Researcher: A leucine on one strand of the target, a GNAT superfamily N-acetyltransferase from Microbacteriaceae, sits between a strand and a helix of this 66-residue minibinder.

The target sequence: MDAETGAMYAVFTNGRTPEQRAAIDDALSVDPAEITDTLLALEDGVAAGTASLRPFGDELEVKKVFVAVPFRGQGLSRRIMLELEGIARVRGVASLVLQTGPLQVPAIRLYESLGYVRIEPYGKYGVIEDTLCFRKVLD

The starting binder: VSKKAREKGFYPPHVKPFIEDGKIKFRAHPDDDEEPTPEQKEFLRKVWETPSFGGYNEEYGMVDYN

Computed backbone of the complex, before any changes:
């Protein structure tokens, strides 16, 4: 039990020190006051998914993308991302940026399918080994 | 919900998160006239309070972050 619990902890912590985890937590933190927009996708009034935007220089960064389990596999996250692009275009913003983890295969596939391309880690994300950053230029 | 939203097939409410007394809260975005319901606010709160990496929430399972 204790050894099994310790192994689960090592998997969740990815073998990093408390100091390294704190730096990653800081890089991944999102201050709600920075958010300009949060979308709440509804199915018959029931919250089904969400995503948020915050400024990053002259760009907008996508954060907090989530689709509730009952609504997955139906293209909802794609619809949410496209709505965020619409908001960015109305505001005259030229591009969207985002970061995700290397194990988020469904998210990676989604972003690639939407025309996001890999870029070097930006902002604070350089402290996260193996993080993936993407940009989509809006036309 | 506007006519434009109906033409798109869904029109998600626009909300604005903020901090009050150390807790995340949500209100209608200034460009929107519809407040989120208590159930909708609770959904958002759980998403925002789930840890960014290594997080697990039994009610929502693994949270799908970018």
């Amino acid at each position: 039990m204790d050894a099994e619990t310790g192994a689960m902890y090592a998997v969740f912590t990815n073998g990093r020190t408390p100091e390294q985890r704190a730096a990653i937590d800081d890089a991944l933190s999102v201050d709600p006051a920075e958010i300009t927009d949060t979308l709440l996708a509804l199915e018959d009034g029931v919250a089904a998914g969400t995503a948020s935007l915050r400024p990053f220089g002259d760009e907008l960064e996508v954060k907090k993308v989530f689709v509730a389990v009952p609504f997955r596999g139906q293209g909802l996250s794609r619809r949410i991302m496209l709505e965020l692009e619409g908001i960015a275009r109305v505001r005259g913003v030229a591009s969207l940026v985002l970061q995700t983890g290397p194990l988020q295969v469904p998210a990676i596939r989604l972003y690639e399918s939407l025309g996001y391309v890999r870029i070097e880690p930006y902002g604070k994300y350089g402290v996260i080994e193996d993080t993936l950053c993407f940009r989509k230029v809006l036309d | 919900v506007s006519k434009k939203a109906r033409e798109k097939g869904f029109y998600p409410p626009h909300v604005k998160p903020f901090i009050e007394d150390g807790k995340i809260k949500f209100r209608a975005h200034p460009d929107d006239d519809e407040e989120p319901t208590p159930e909708q606010k609770e959904f958002l709160r759980k998403v925002w309070e789930t840890p960014s990496f290594g997080g697990y929430n039994e009610e929502y399972g693994m949270v799908d972050y970018n």

Modeller: That is target L40, which meets the backbone of binder P13 and the side chains of binder Q40, F43 and L44. Every structure and outcome here is a computed prediction, with no assay behind it.

Researcher: Suppose the binder carries F10M+L44W. Is it predicted to bind more poorly?

Modeller: Yes, far more poorly. On the binder's first strand, M10 keeps phenylalanine's contact with target R79 and adds A41 and I80. On its helix, W44 reaches target T38 as well as L40 and T50. But the binder shifts and loses its backbone hydrogen bond to target L40, perhaps because tryptophan is too bulky.

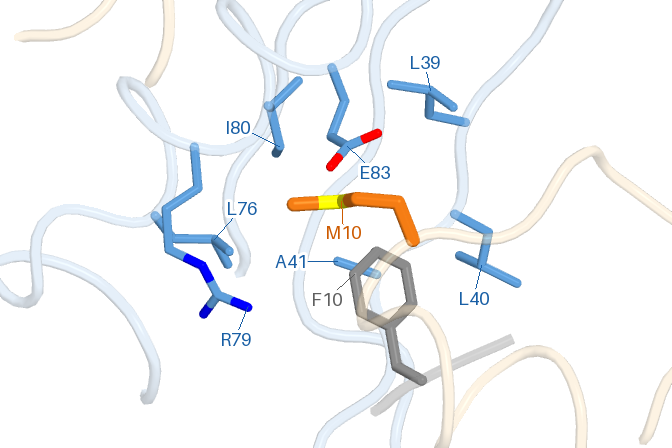
F10M near target A41, R79 and I80, with the old side chain gray, the new one orange and target residues blue. In every panel, a dashed line is a polar contact in that particular model; the text counts only contacts that most of the models share.

Researcher: True or false: F53R+G61N weakens predicted binding.

Modeller: False; it barely shifts. Binder loop residue 53 only grazes the target either way. N61 gains packing and a backbone hydrogen bond with target V69, while binder H14 leaves target I87. The starting design remains the incumbent.

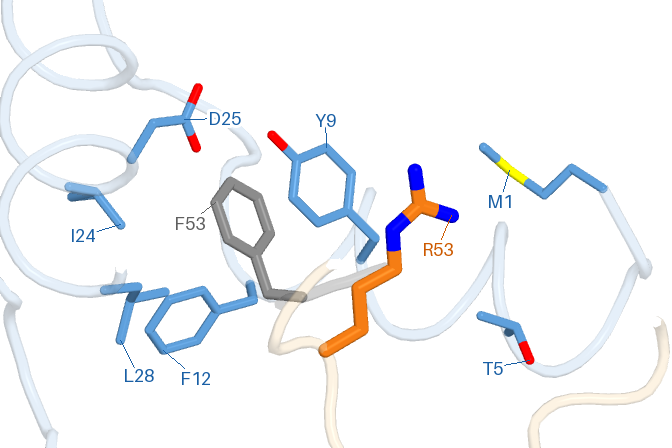
F53R with target Y9, F12 and L28.

Researcher: Which direction does predicted affinity move with F10D+S52W?

Modeller: Downward. Aspartate gives up the packing on target R79, despite their opposite charges. In the binder's loop, S52 skims target L28, and tryptophan finds no lasting partner.

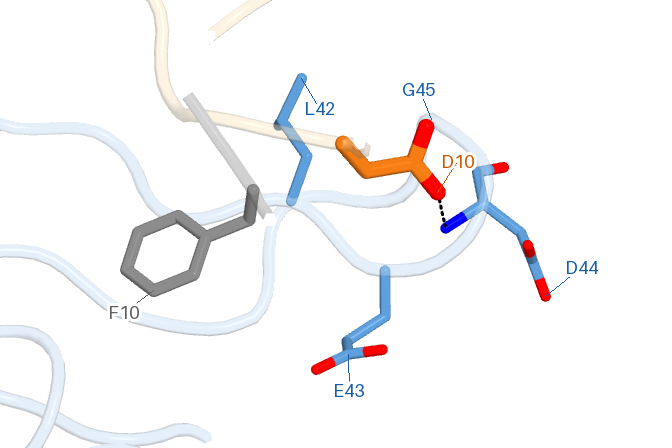
F10D with target L42, E43, D44 and G45.

Researcher: Good or bad for modelled binding: L44F+Y65K?

Modeller: Very bad. F44 trades target T50 for T38. On the binder's third strand, Y65 lightly touches target V65, T100, Q104 and A107, whereas lysine only brushes R109. The binder moves, and its Q40 loses target L42 and G45. Either swap could be responsible.

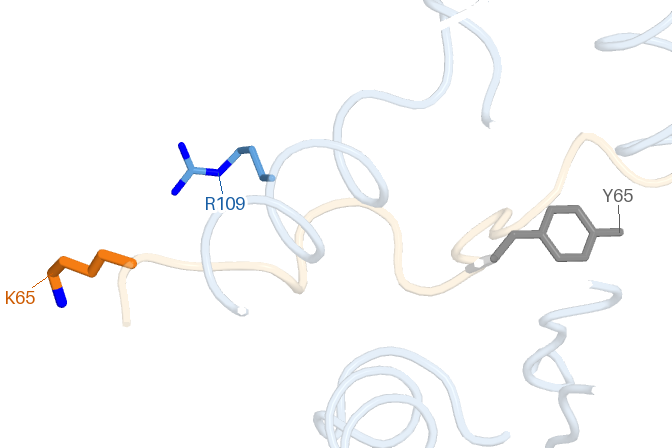
Y65K with target R109.

Researcher: If H29L+V47T is made, does predicted binding suffer?

Modeller: Yes, it suffers. Binder H29 hydrogen-bonds to the backbone of target T36 and rests on D37; leucine does neither. T47 keeps valine's contacts with target T50 and F66 and adds a backbone hydrogen bond to K64, so losing histidine seems the likelier cost.

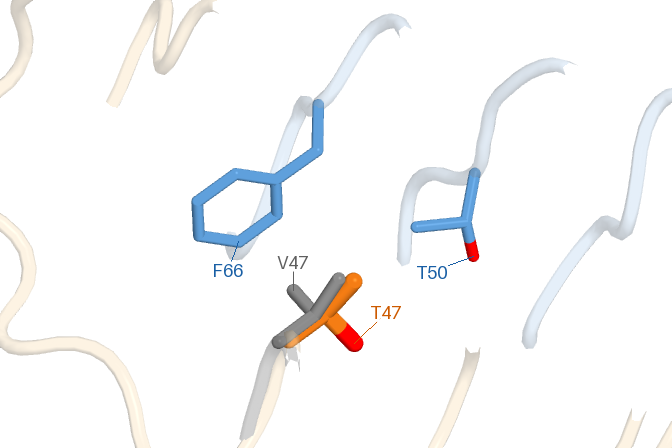
V47T with target T50 and F66.

Researcher: Describe the change in predicted affinity from F10G.

Modeller: It falls. Without the ring, packing on target R79 disappears, the binder shifts, and its distant N66 loses hydrogen bonds to target V62 and K64. This lone swap suggests that F10 helps seat the whole binder, although glycine may also loosen the strand.

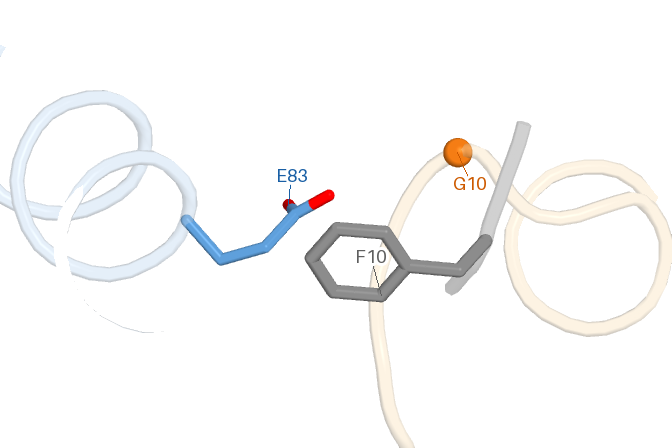
F10G with target E83.

Researcher: Suppose F18H+L44Y is present. Is the mutant a poorer binder in the model?

Modeller: Yes, much poorer. Binder position 18 hardly engages the target either way. Y44 exchanges target T50 for T38, and the displaced binder loses its backbone bond to target L40. Tryptophan, phenylalanine and tyrosine at 44 all accompany a shifted pose, suggesting too little room for a ring, though none is tested alone.

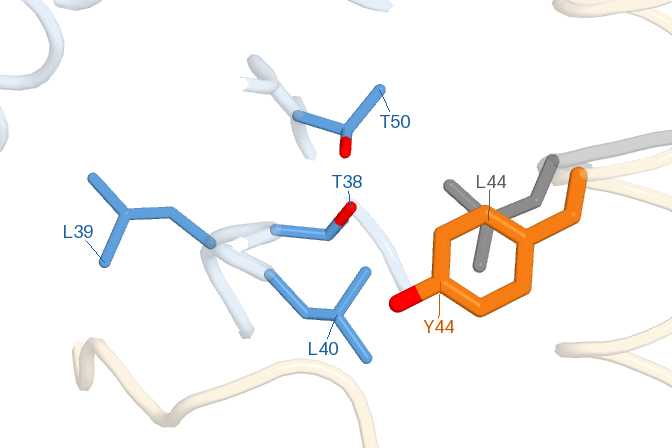
L44Y with target T38, L40 and T50.

Researcher: True or false: F43V+N66T makes a weaker predicted binder.

Modeller: True. Binder F43 spans target L40, A47, G49 and T50, while the smaller valine reaches only A47. At the binder's end, T66 keeps hydrogen bonds to the backbone of target K64 and V65 but loses V62. Both swaps thin the interface.

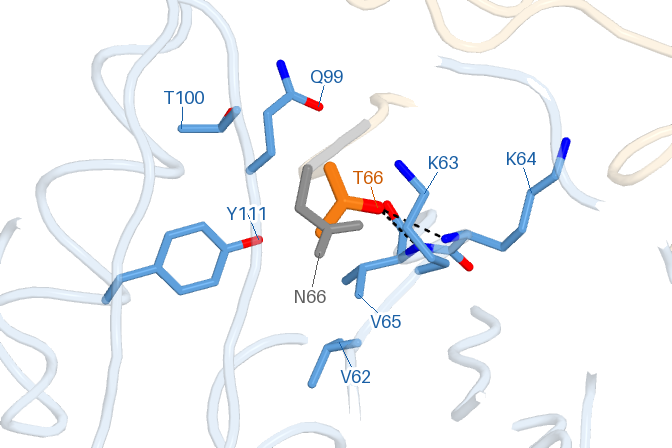
N66T with target V62, K63, K64 and V65.

Researcher: Which way does computed affinity go with Q40T?

Modeller: Down. The binder's glutamine lies across target L40 and L42 and hydrogen-bonds to the backbone of G45. Threonine keeps only L40, presumably because it is too short to reach the others.

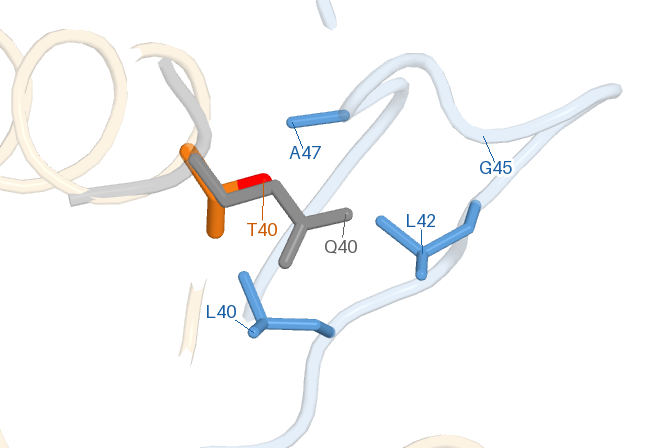
Q40T with target L40, L42 and G45.

Researcher: Is F10Q+M62E good or bad for predicted binding?

Modeller: Bad. Q10 loses target R79, and the pose changes. Binder M62 grazes target F66, whereas glutamate ends up near target D2, where like charges may repel.

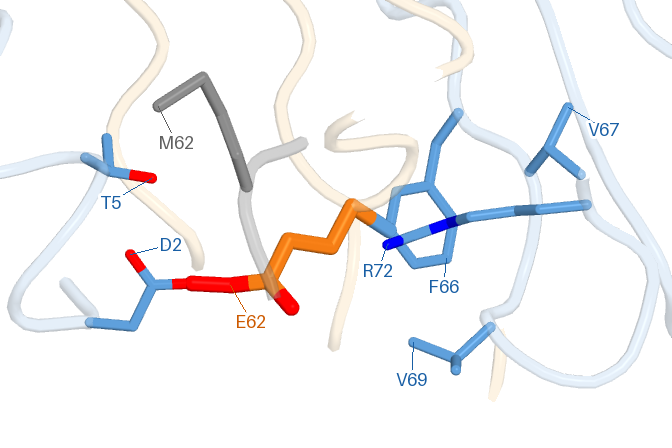
M62E with target D2 and F66.

Researcher: With P17E+F43L, does modelled binding suffer?

Modeller: Yes, severely. Binder P17 normally rests on target I35, and F43 covers the patch beside target L40. The mutant cannot be placed reliably, so there are no new contacts to explain the drop.

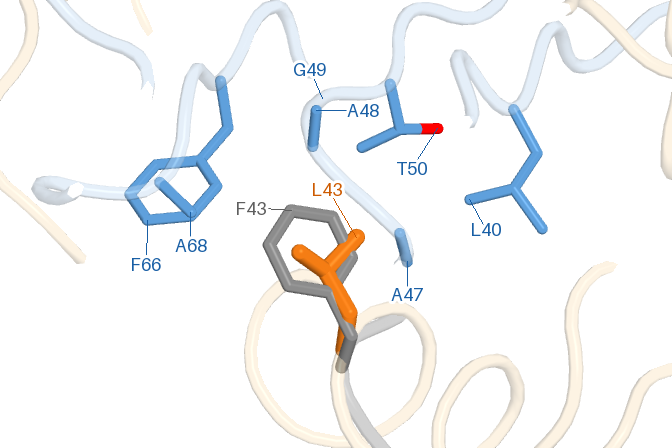
F43L with target L40, A47, G49 and T50.

Researcher: What happens to predicted affinity with P12Y+F53R?

Modeller: It rises, and this mutant becomes the incumbent. Y12 meets the same target residues as proline, L39, A41 and E83, and its larger ring may fill that space between strand and helix better. R53 makes a backbone hydrogen bond to target Q104, and binder F10 gains target L42, E43 and A48. F53R changes little when paired with G61N, which points toward tyrosine without isolating it.

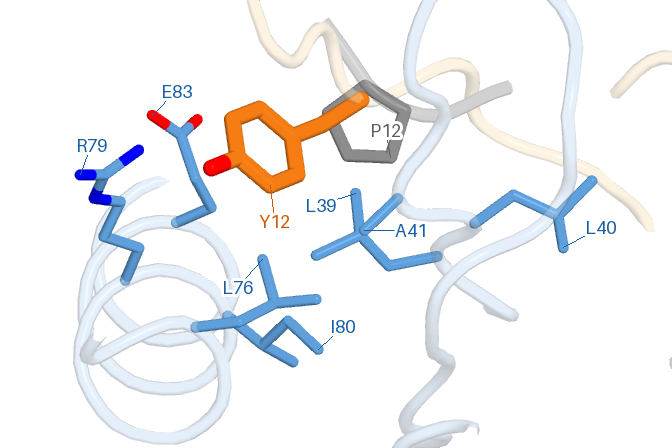
P12Y with target L39, A41 and E83.

Researcher: Suppose E7K+G61N is added. Does the prediction show a poorer binder?

Modeller: No, a better one, and both swaps carry forward. Binder E7 has no stable contact, while lysine just reaches target E83, a plausibly better charge match. In the incumbent, G61 already shares a backbone hydrogen bond with target V69; asparagine keeps it and adds packing. Their contributions cannot be separated.

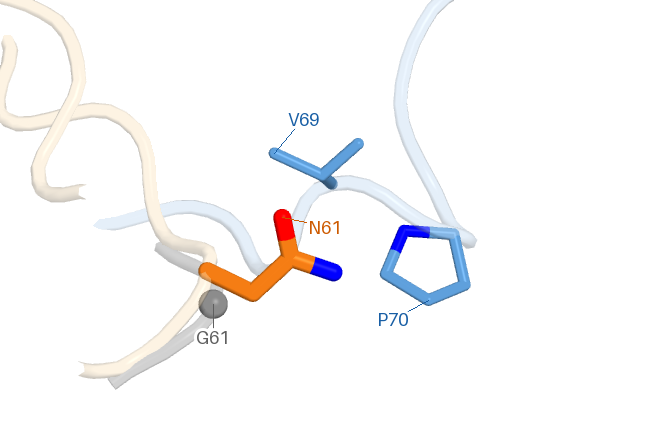
G61N with target V69 and P70.

Researcher: True or false: P13L weakens computed binding.

Modeller: False, it strengthens it, giving a new incumbent. Like proline, leucine packs against target L40 and L42 and shares a backbone hydrogen bond with L40. The changes lie nearby: binder G9 pairs with the backbone of target D44, Y12 hydrogen-bonds to that of target R79, and F10 moves onto target A41. Removing proline's constrained ring may let the strand settle better.

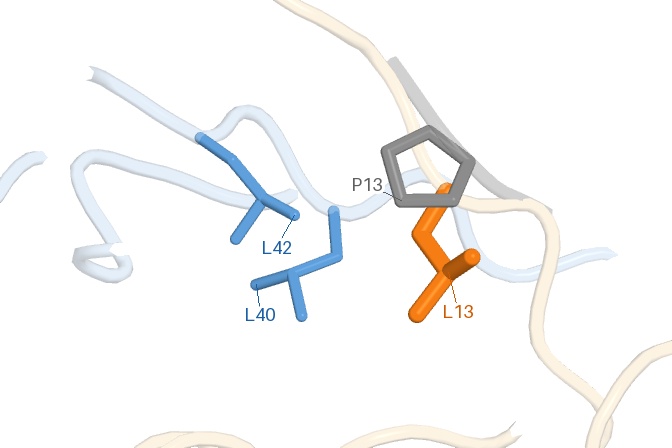
P13L with target L40 and L42.

Researcher: Which direction does modelled affinity take with G9L+D64S?

Modeller: It stays about level, and the incumbent stands. L9 keeps glycine's bonds to target D44, which use the binder's backbone, and S64 touches target F66 as aspartate does. Neither side chain appears decisive.

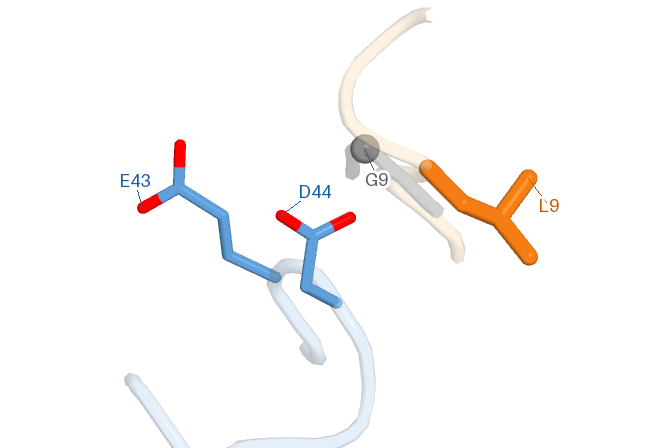
G9L with target E43 and D44.

Researcher: Good or bad for predicted binding: L13F+R53A?

Modeller: Bad, so neither swap is kept. F13 retains leucine's contacts with target L40 and L42, and A53 makes a backbone hydrogen bond to target Q104, which arginine only brushes in the incumbent. Binder F10 loses target A41 and Y12 loses target I80. The larger ring may disturb the strand, but the contacts do not settle the cause.

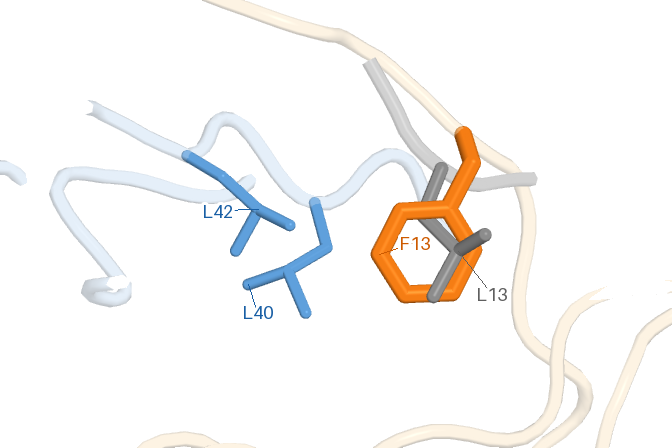
L13F with target L40 and L42.

Researcher: Which design is best overall, and what does this target want?

Modeller: The incumbent carries E7K+P12Y+P13L+F53R+G61N. It is predicted to bind far better than the start, with a confidently modelled interface.

Its sequence: VSKKARKKGFYYLHVKPFIEDGKIKFRAHPDDDEEPTPEQKEFLRKVWETPSRGGYNEEYNMVDYN

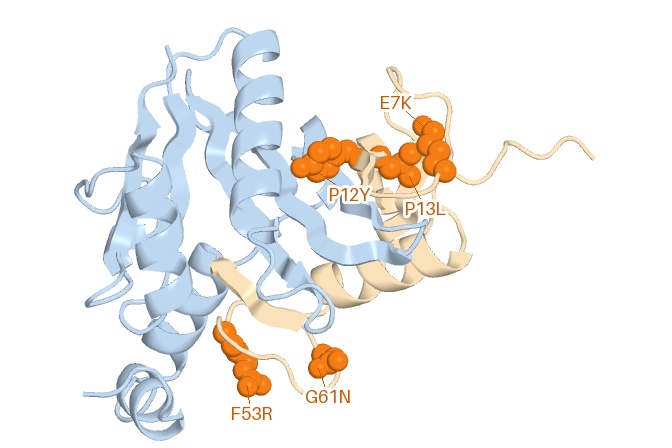
The final complex, with the target pale blue, the binder pale orange and the changed side chains as orange spheres.

Modeller: The predictions favor a binder strand paired with target T38, L40 and L42, with phenylalanine at binder position 10 against target R79, tyrosine at 12 beside target L39 and I80, and leucine rather than proline at 13. On the binder's helix, they favor the long, polar Q40, aromatic F43 and compact L44 around target L40. Binder H29 and N66 supply hydrogen bonds to the target's backbone, and Y65 ends up packed among target V65, V67 and L110. Binder positions 9 and 64 look tolerant.

The predictions argue against glycine at binder position 10 and threonine at 40. From paired swaps, and so less certainly, they also argue against polar residues at 10, smaller ones at 43, rings at 44 and a negative charge at 62.